# Shaping a nanobody against a Bacteroidota nuclear pore complex subunit

The target, a Bacteroidota protein annotated as a nuclear pore complex subunit, or possibly one domain of it: MDKIIVNQTSKTPFVSLDAEKGKIEILGISIPENPADFYEPMLSWIEQYEKNPCDSTIIDIGITYYNTSSSKWLLEFLLVLNKIYINNNKDVLVNWHYSDDDIFEAGKDYESLLEMPFHFIIEEE

The starting binder, a 116-residue nanobody: EVKLVESGGGLVQPGGSLRLSCAASGSISSYILIGWYRQTPGKQRDLVADILIRGGIIYGDSVKGRFTISRDNTKNTVYLQMNSLKPEDTAVYYCYGSLKGEEEYWGQGTQVTVSS

This is the structural model for those sequences.
Amino acid sequence: MDKIIVNQTSKTPFVSLDAEKGKIEILGISIPENPADFYEPMLSWIEQYEKNPCDSTIIDIGITYYNTSSSKWLLEFLLVLNKIYINNNKDVLVNWHYSDDDIFEAGKDYESLLEMPFHFIIEEE
Amino acid sequence: EVKLVESGGGLVQPGGSLRLSCAASGSISSYILIGWYRQTPGKQRDLVADILIRGGIIYGDSVKGRFTISRDNTKNTVYLQMNSLKPEDTAVYYCYGSLKGEEEYWGQGTQVTVSS
């Protein structure tokens, strides 16, 4: 699978999807005008990745602001990673980066719904 | 109460080796990750190596191939074998651990100095 890079915009995050290294990054603000157009390719990528995942997969999530539709799409993405952790008996680690309480609580909410471990990383300004 | 205690730091010549140890006060098998970070003056802490809950290992790019992390669950100890040491490896090395449901924990640090 080829590495996918999506550049950050004022409404969408930076995305890096690297199947060779098992590294995923989603960084920035997520308020896309068309959420499906933005997230469906990512969901398709992770569904394909699940078929032959790396032994260890690290995802760094540093979304500083997002809307409800992005929150739902992110959950769908994380559920596929969770299947890798449960069904393939492989390491999966979520690095959840936050700088305010609302983002921290959002990460705790995802953690409570999932089996894979979350590592919470506070970001200083 | 979680406590991480490092040992094994010191002065070594370039090309030499050191082995660091980190003794944990609780079972290391319950840590979602445990490993080593280092900090040089004026810089941020850098990942050296982590062991994930299922035994996966991640190395920092600058140490890959030269350093080896391992753990002994019966001794609750994590080791860092450092080979082919360079002056750039001079830093304070911290043991670090994260437990599910608990905050992250740092050791006090051990100084490693690589100098002729």

The site spans the target's strand residues Ser56, Ile58, Asp91, Leu93, Phe118, His119 and Ile122, helical Tyr85 and Glu111, and loop residues Asn89, Lys90 and Leu114 through Pro117. Numbering is sequential along each chain, with no antibody scheme. Every structure and outcome here is a computed prediction, not a laboratory measurement. The starting nanobody, our first lead, cannot be placed reliably on the target.

## Mutant 1: valine in place of Leu33

The binder's Leu33 lies in CDR1, with no contacts we can assign yet. With valine there, predicted affinity decreases relative to the current lead. The mutant has no dependable pose either, so contacts cannot explain the drop. Leucine stays.

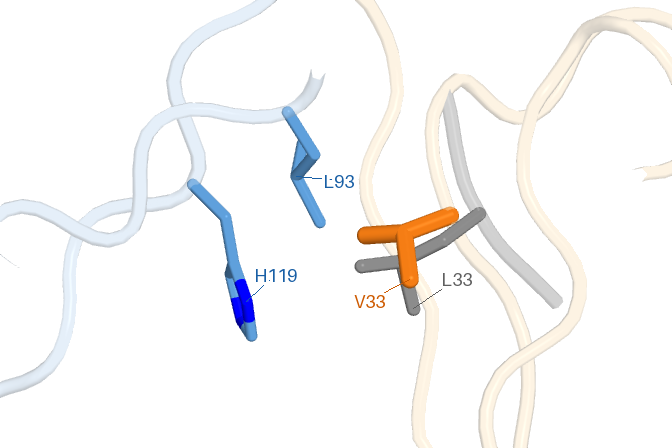
Valine in place of Leu33 near target Leu93 and His119, with the old side chain gray, the new one orange and target residues blue. These views use one predicted model apiece and draw its polar contacts as dashes; a bond that most other predictions lack is treated as absent in the text.

## Mutant 2: lysine in place of Tyr96

The binder's Tyr96, at the base of CDR3, likewise has no assignable partners. When lysine is modeled, the complex is stabilized, and the edit is carried forward. The nanobody now adopts a readable pose, although Lys96 only grazes target His119, so the benefit is probably indirect.

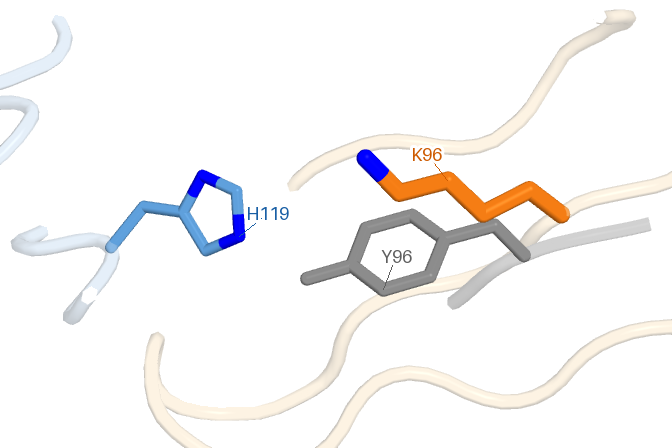
Lysine in place of Tyr96, with target His119.

## Mutant 3: histidine in place of Leu52

In CDR2, the binder's Leu52 rests against target Ile58, Asp91 and Leu93. The histidine mutant's predicted binding falls far short of the current lead's, and the pose becomes uncertain. A flat, polar ring is probably a poor substitute for leucine beside two aliphatic side chains. We keep Leu52.

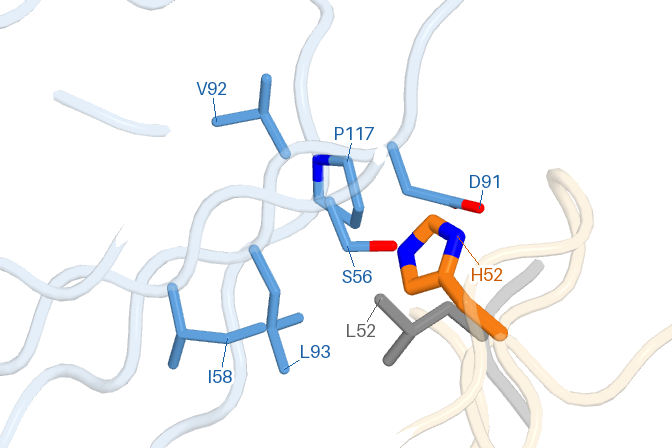
Histidine in place of Leu52, overlaid on the earlier design's pose, with target residues including Ile58, Asp91 and Leu93.

## Mutant 4: lysine in place of Arg54

The binder's Arg54, also in CDR2, lies against target Tyr85, Asn89 and Asp91. It hydrogen-bonds to Asn89 and the backbones of Tyr85 and Lys90, while its own backbone bonds to Asp91. With lysine, computed affinity roughly matches the current lead, so arginine remains.

Lys54 trades the bond to target Lys90 for packing and keeps the rest. Elsewhere, binder Ile32 leaves target His119 and binder Leu52 leaves target Ile58. Arginine's guanidinium group appears dispensable when another long side chain covers the patch.

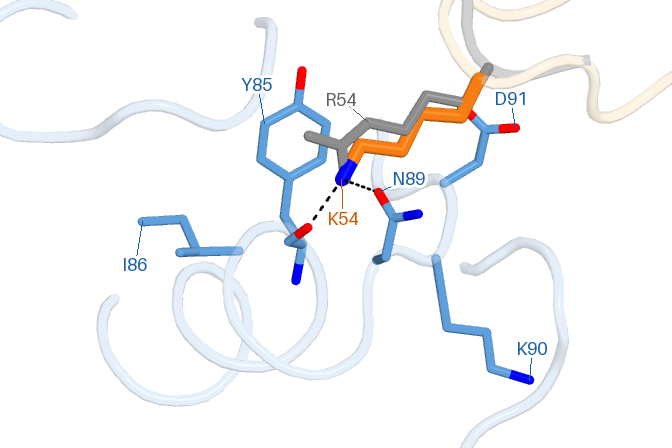
Lysine in place of Arg54, with target Tyr85, Asn89, Lys90 and Asp91.

## Mutant 5: glutamate in place of Lys100

The binder's Lys100, in CDR3, just brushes target Glu111. Modeling glutamate here strongly destabilizes the complex and leaves no reliable pose. Charge reversal beside an acidic residue plausibly causes repulsion, which acts even without close packing. Lysine is retained.

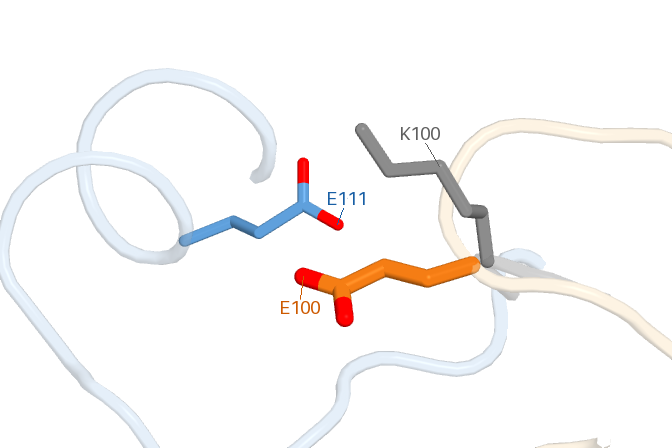
Glutamate in place of Lys100, with target Glu111.

## Mutant 6: histidine in place of Glu102

Further along CDR3, the binder's Glu102 makes no consistent contact with the target. The histidine mutant outperforms the current lead in predicted binding and replaces it.

His102 hydrogen-bonds to target Tyr98 and lies against target Phe104 and Phe120, while binder Leu52 loses touch with target Ile58. The ring may supply useful contacts, and shedding a negative charge near an acidic surface may also help.

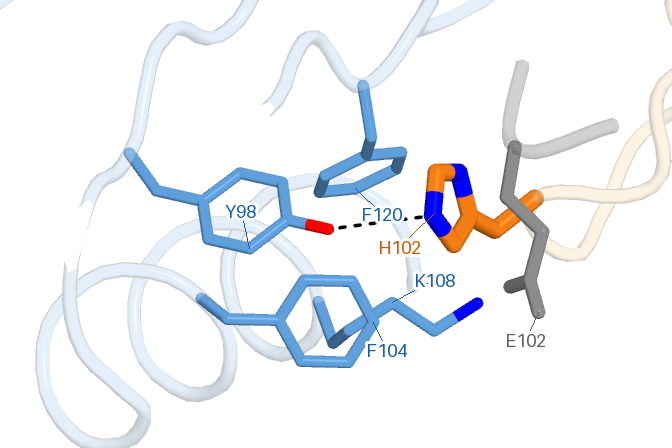
Histidine in place of Glu102, with target Tyr98, Phe104, Lys108 and Phe120.

## Mutant 7: tyrosine in place of Arg54

The binder's Arg54 still spans target Tyr85, Asn89, Lys90 and Asp91 through packing and hydrogen bonds. With tyrosine, predicted affinity rises above the current lead, and we carry the edit forward.

Tyr54 packs against all four residues and preserves the bonds to Asn89 and Asp91, though not those to the Tyr85 and Lys90 backbones in this model. Positive charge is apparently unnecessary, and a broad, rigid ring may cover the patch better than flexible arginine or lysine.

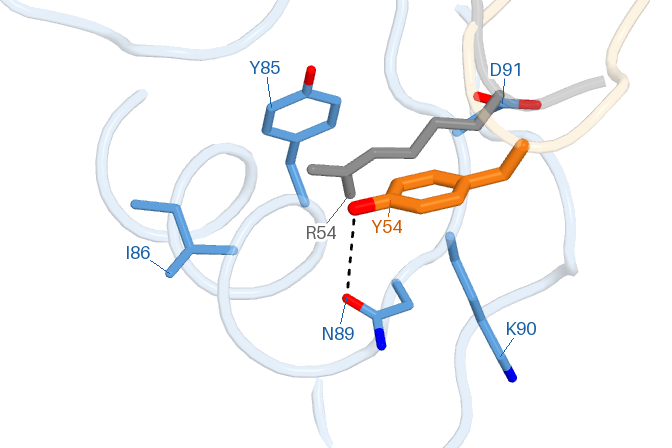
Tyrosine in place of Arg54, with target Tyr85, Asn89, Lys90 and Asp91.

## Mutant 8: tryptophan in place of Asp50

At the start of CDR2, the binder's Asp50 sits against target His119 and hydrogen-bonds to it. The modeled complex is greatly destabilized by tryptophan, and its pose is no longer trustworthy. The indole removes the carboxylate and probably crowds the interface. Aspartate stays.

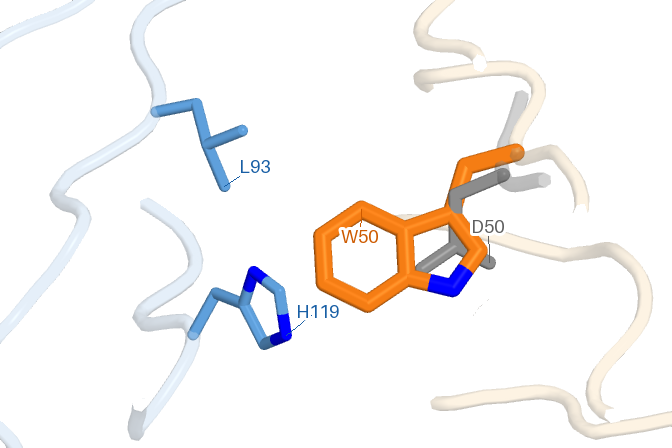
Tryptophan in place of Asp50, with target Leu93 and His119.

## Mutant 9: glutamine in place of Asp50

This edit puts a longer, neutral, polar side chain where binder Asp50 bonds to target His119. Its predicted binding is far weaker than the current lead's, so it is set aside.

Gln50 only skims target Leu93. The binder's Leu33, Leu47 and Leu52 also come away from target Pro117, His119 and Leu93, respectively. Polarity alone seems insufficient, and the aspartate may hold its neighbors in register.

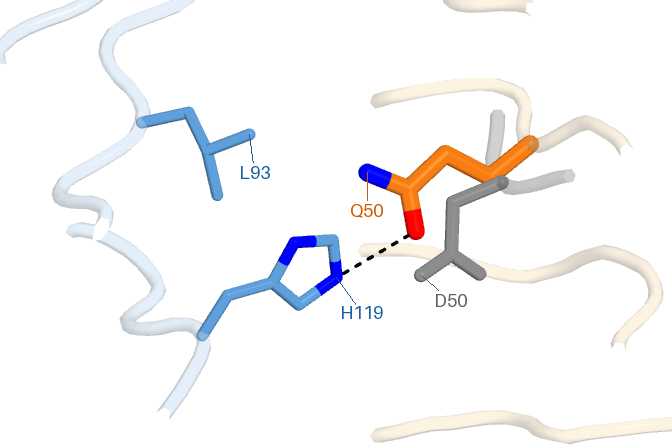
Glutamine in place of Asp50, with target Leu93 and His119.

## Mutant 10: tyrosine in place of His102

In the current lead, the binder's His102 is modeled in a different spot than before, lying against target Glu111 and hydrogen-bonding to the backbones of Glu111 and Leu114. With tyrosine, computed affinity drops sharply, and histidine is kept.

Tyr102 maintains those contacts and adds target Ser112, but binder Ile32 loses target Pro117 and binder Leu52 loses target Leu93. The longer side chain may secure its own contacts by nudging the nanobody off its hydrophobic footing.

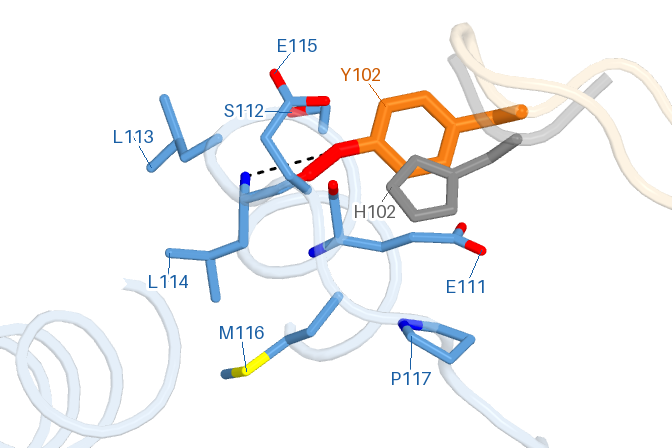
Tyrosine in place of His102, with target Glu111 through Pro117.

## Mutant 11: leucine in place of Ile53

The binder's Ile53, in CDR2, leans on target Tyr85. When leucine is modeled, the complex gains stability, and this mutant becomes the current lead.

Leu53 still meets Tyr85, and its backbone now hydrogen-bonds to target Asp91. Moving the side-chain branch one carbon outward may free the loop to turn its main chain toward that aspartate.

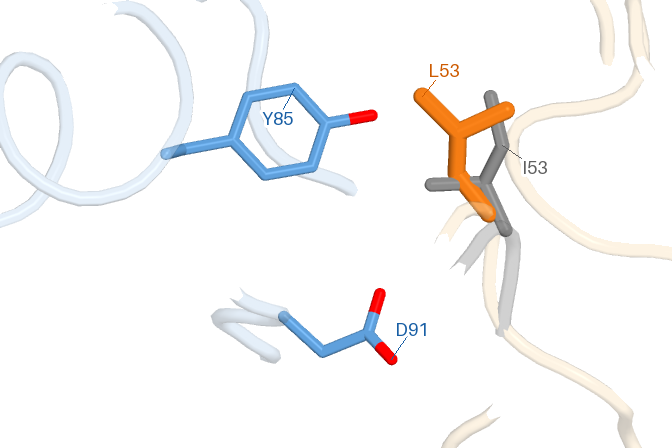
Leucine in place of Ile53, with target Tyr85 and Asp91.

## Mutant 12: tryptophan in place of Asp50, with Leu53 present

The binder's Asp50 still touches and hydrogen-bonds to target His119 in this background. The tryptophan mutant underperforms the current lead in predicted binding by a wide margin and is dropped.

This time the indole can be placed, against target Leu93 and His119. The hydrogen bond is gone, however, and binder Leu47 and Leu52 lose His119 and Leu93, respectively. Tryptophan seems to displace packing that was already there.

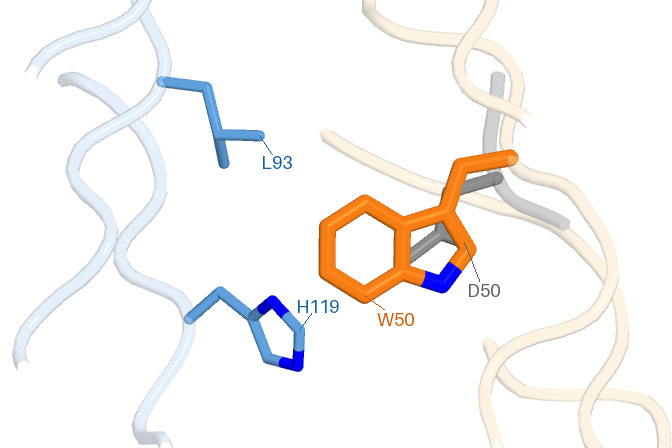
Tryptophan in place of Asp50, with target Leu93 and His119.

## Mutant 13: glycine in place of Tyr54

The binder's Tyr54 covers target Tyr85, Asn89, Lys90 and Asp91, bonding to Asn89, to Asp91 through its own backbone, and now to the Tyr85 backbone. With glycine, predicted affinity falls far below the current lead, and no pose is well supported.

Arginine, lysine and tyrosine all offer substantial surface here. Glycine offers no side chain and, beside binder Gly55 and Gly56, probably leaves the loop too flexible. Tyrosine remains.

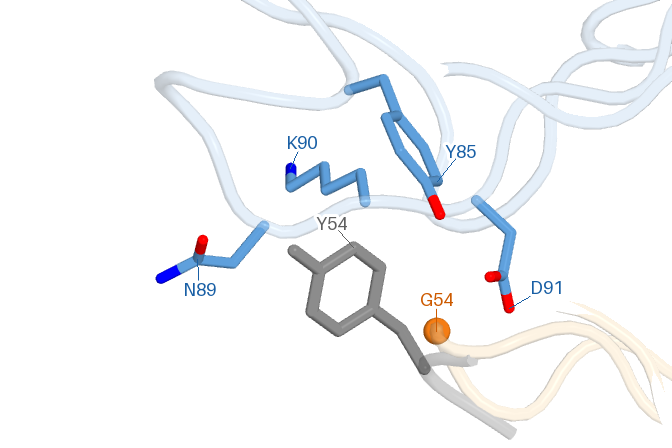
Glycine in place of Tyr54, overlaid on the earlier design's pose, with target Tyr85, Asn89, Lys90 and Asp91.

## Mutant 14: tyrosine in place of Lys96

The binder's Lys96 has no persistent target contact at this stage, and this edit restores the original residue. The modeled complex is destabilized, so lysine stays.

Tyr96 makes no lasting contact either, and binder Leu33 actually gains packing on target His119. The contacts do not explain the result, but lysine is now preferred in two backgrounds, perhaps through overall charge or the shape of CDR3.

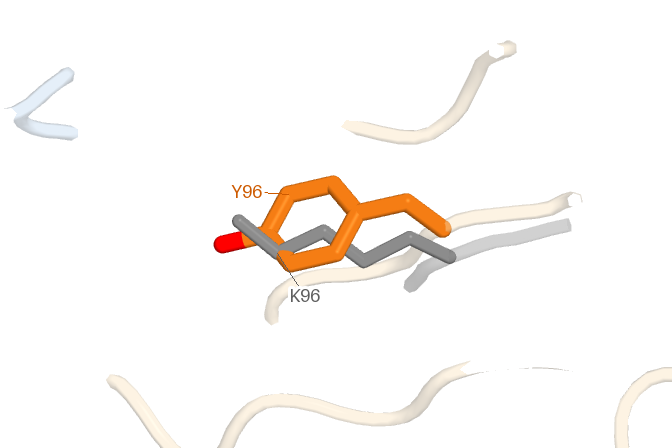
Tyrosine in place of Lys96, with no target residue close enough to draw.

## Mutant 15: asparagine in place of Asp50

Asparagine has nearly the shape of binder Asp50, the hydrogen-bonding partner of target His119, but lacks its charge. The mutant's predicted binding underperforms the current lead, which is retained.

Asn50 holds no stable contact, and binder Tyr37 bonds to His119 instead. Binder Ile58 loses target Leu93, while binder Glu104 approaches the like-charged target Glu111. The loss is milder than with glutamine or tryptophan, suggesting that both small size and the carboxylate matter.

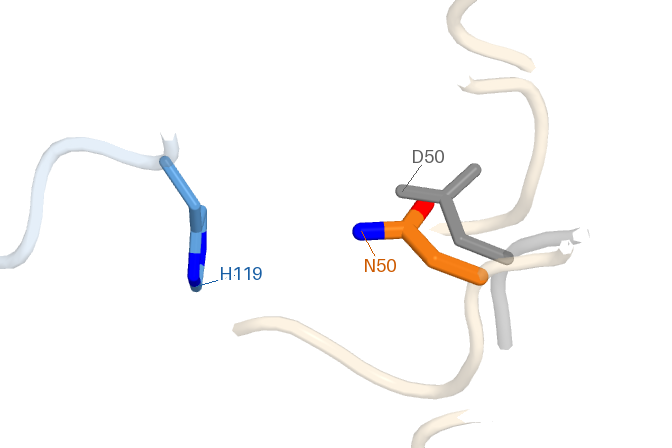
Asparagine in place of Asp50, with target His119.

## The final design and what the target wants

The best design overall is mutant 11, carrying Leu53, Tyr54, Lys96 and His102. Its predicted binding is far better than the starting nanobody's, though the modeled interface is only moderately certain.

Its sequence: EVKLVESGGGLVQPGGSLRLSCAASGSISSYILIGWYRQTPGKQRDLVADILLYGGIIYGDSVKGRFTISRDNTKNTVYLQMNSLKPEDTAVYYCKGSLKGHEEYWGQGTQVTVSS

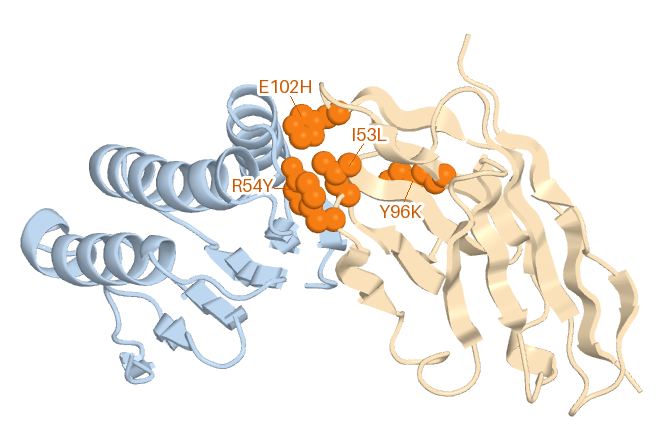
The whole final complex, with the target pale blue, the binder pale orange and side chains that differ from the start as orange spheres.

The predictions favor an interface carried by CDR2. The binder's Asp50 supplies a short, acidic partner for target His119, supported by framework Leu47. Binder Leu52 and Ile58 give target Leu93 aliphatic packing, and binder Leu53 meets target Tyr85. Position 54 needs a large side chain over target Tyr85, Asn89 and Lys90, with tyrosine the best tried. The binder's backbone from Leu53 through Gly56 hydrogen-bonds to target Asp91.

Around this core, binder Ile32 and Leu33 cover target Pro117. In CDR3, the models prefer lysine at 96 and 100, and compact, polar histidine at 102, reaching the backbones of target Glu111 and Leu114.

They disfavor neutral or bulky replacements for binder Asp50, histidine at 52, glycine at 54, valine at 33, tyrosine at 96 or 102, and added negative charge facing target Glu111. A new contact appears to be worth little if it costs the packing on target Leu93, Pro117 or His119.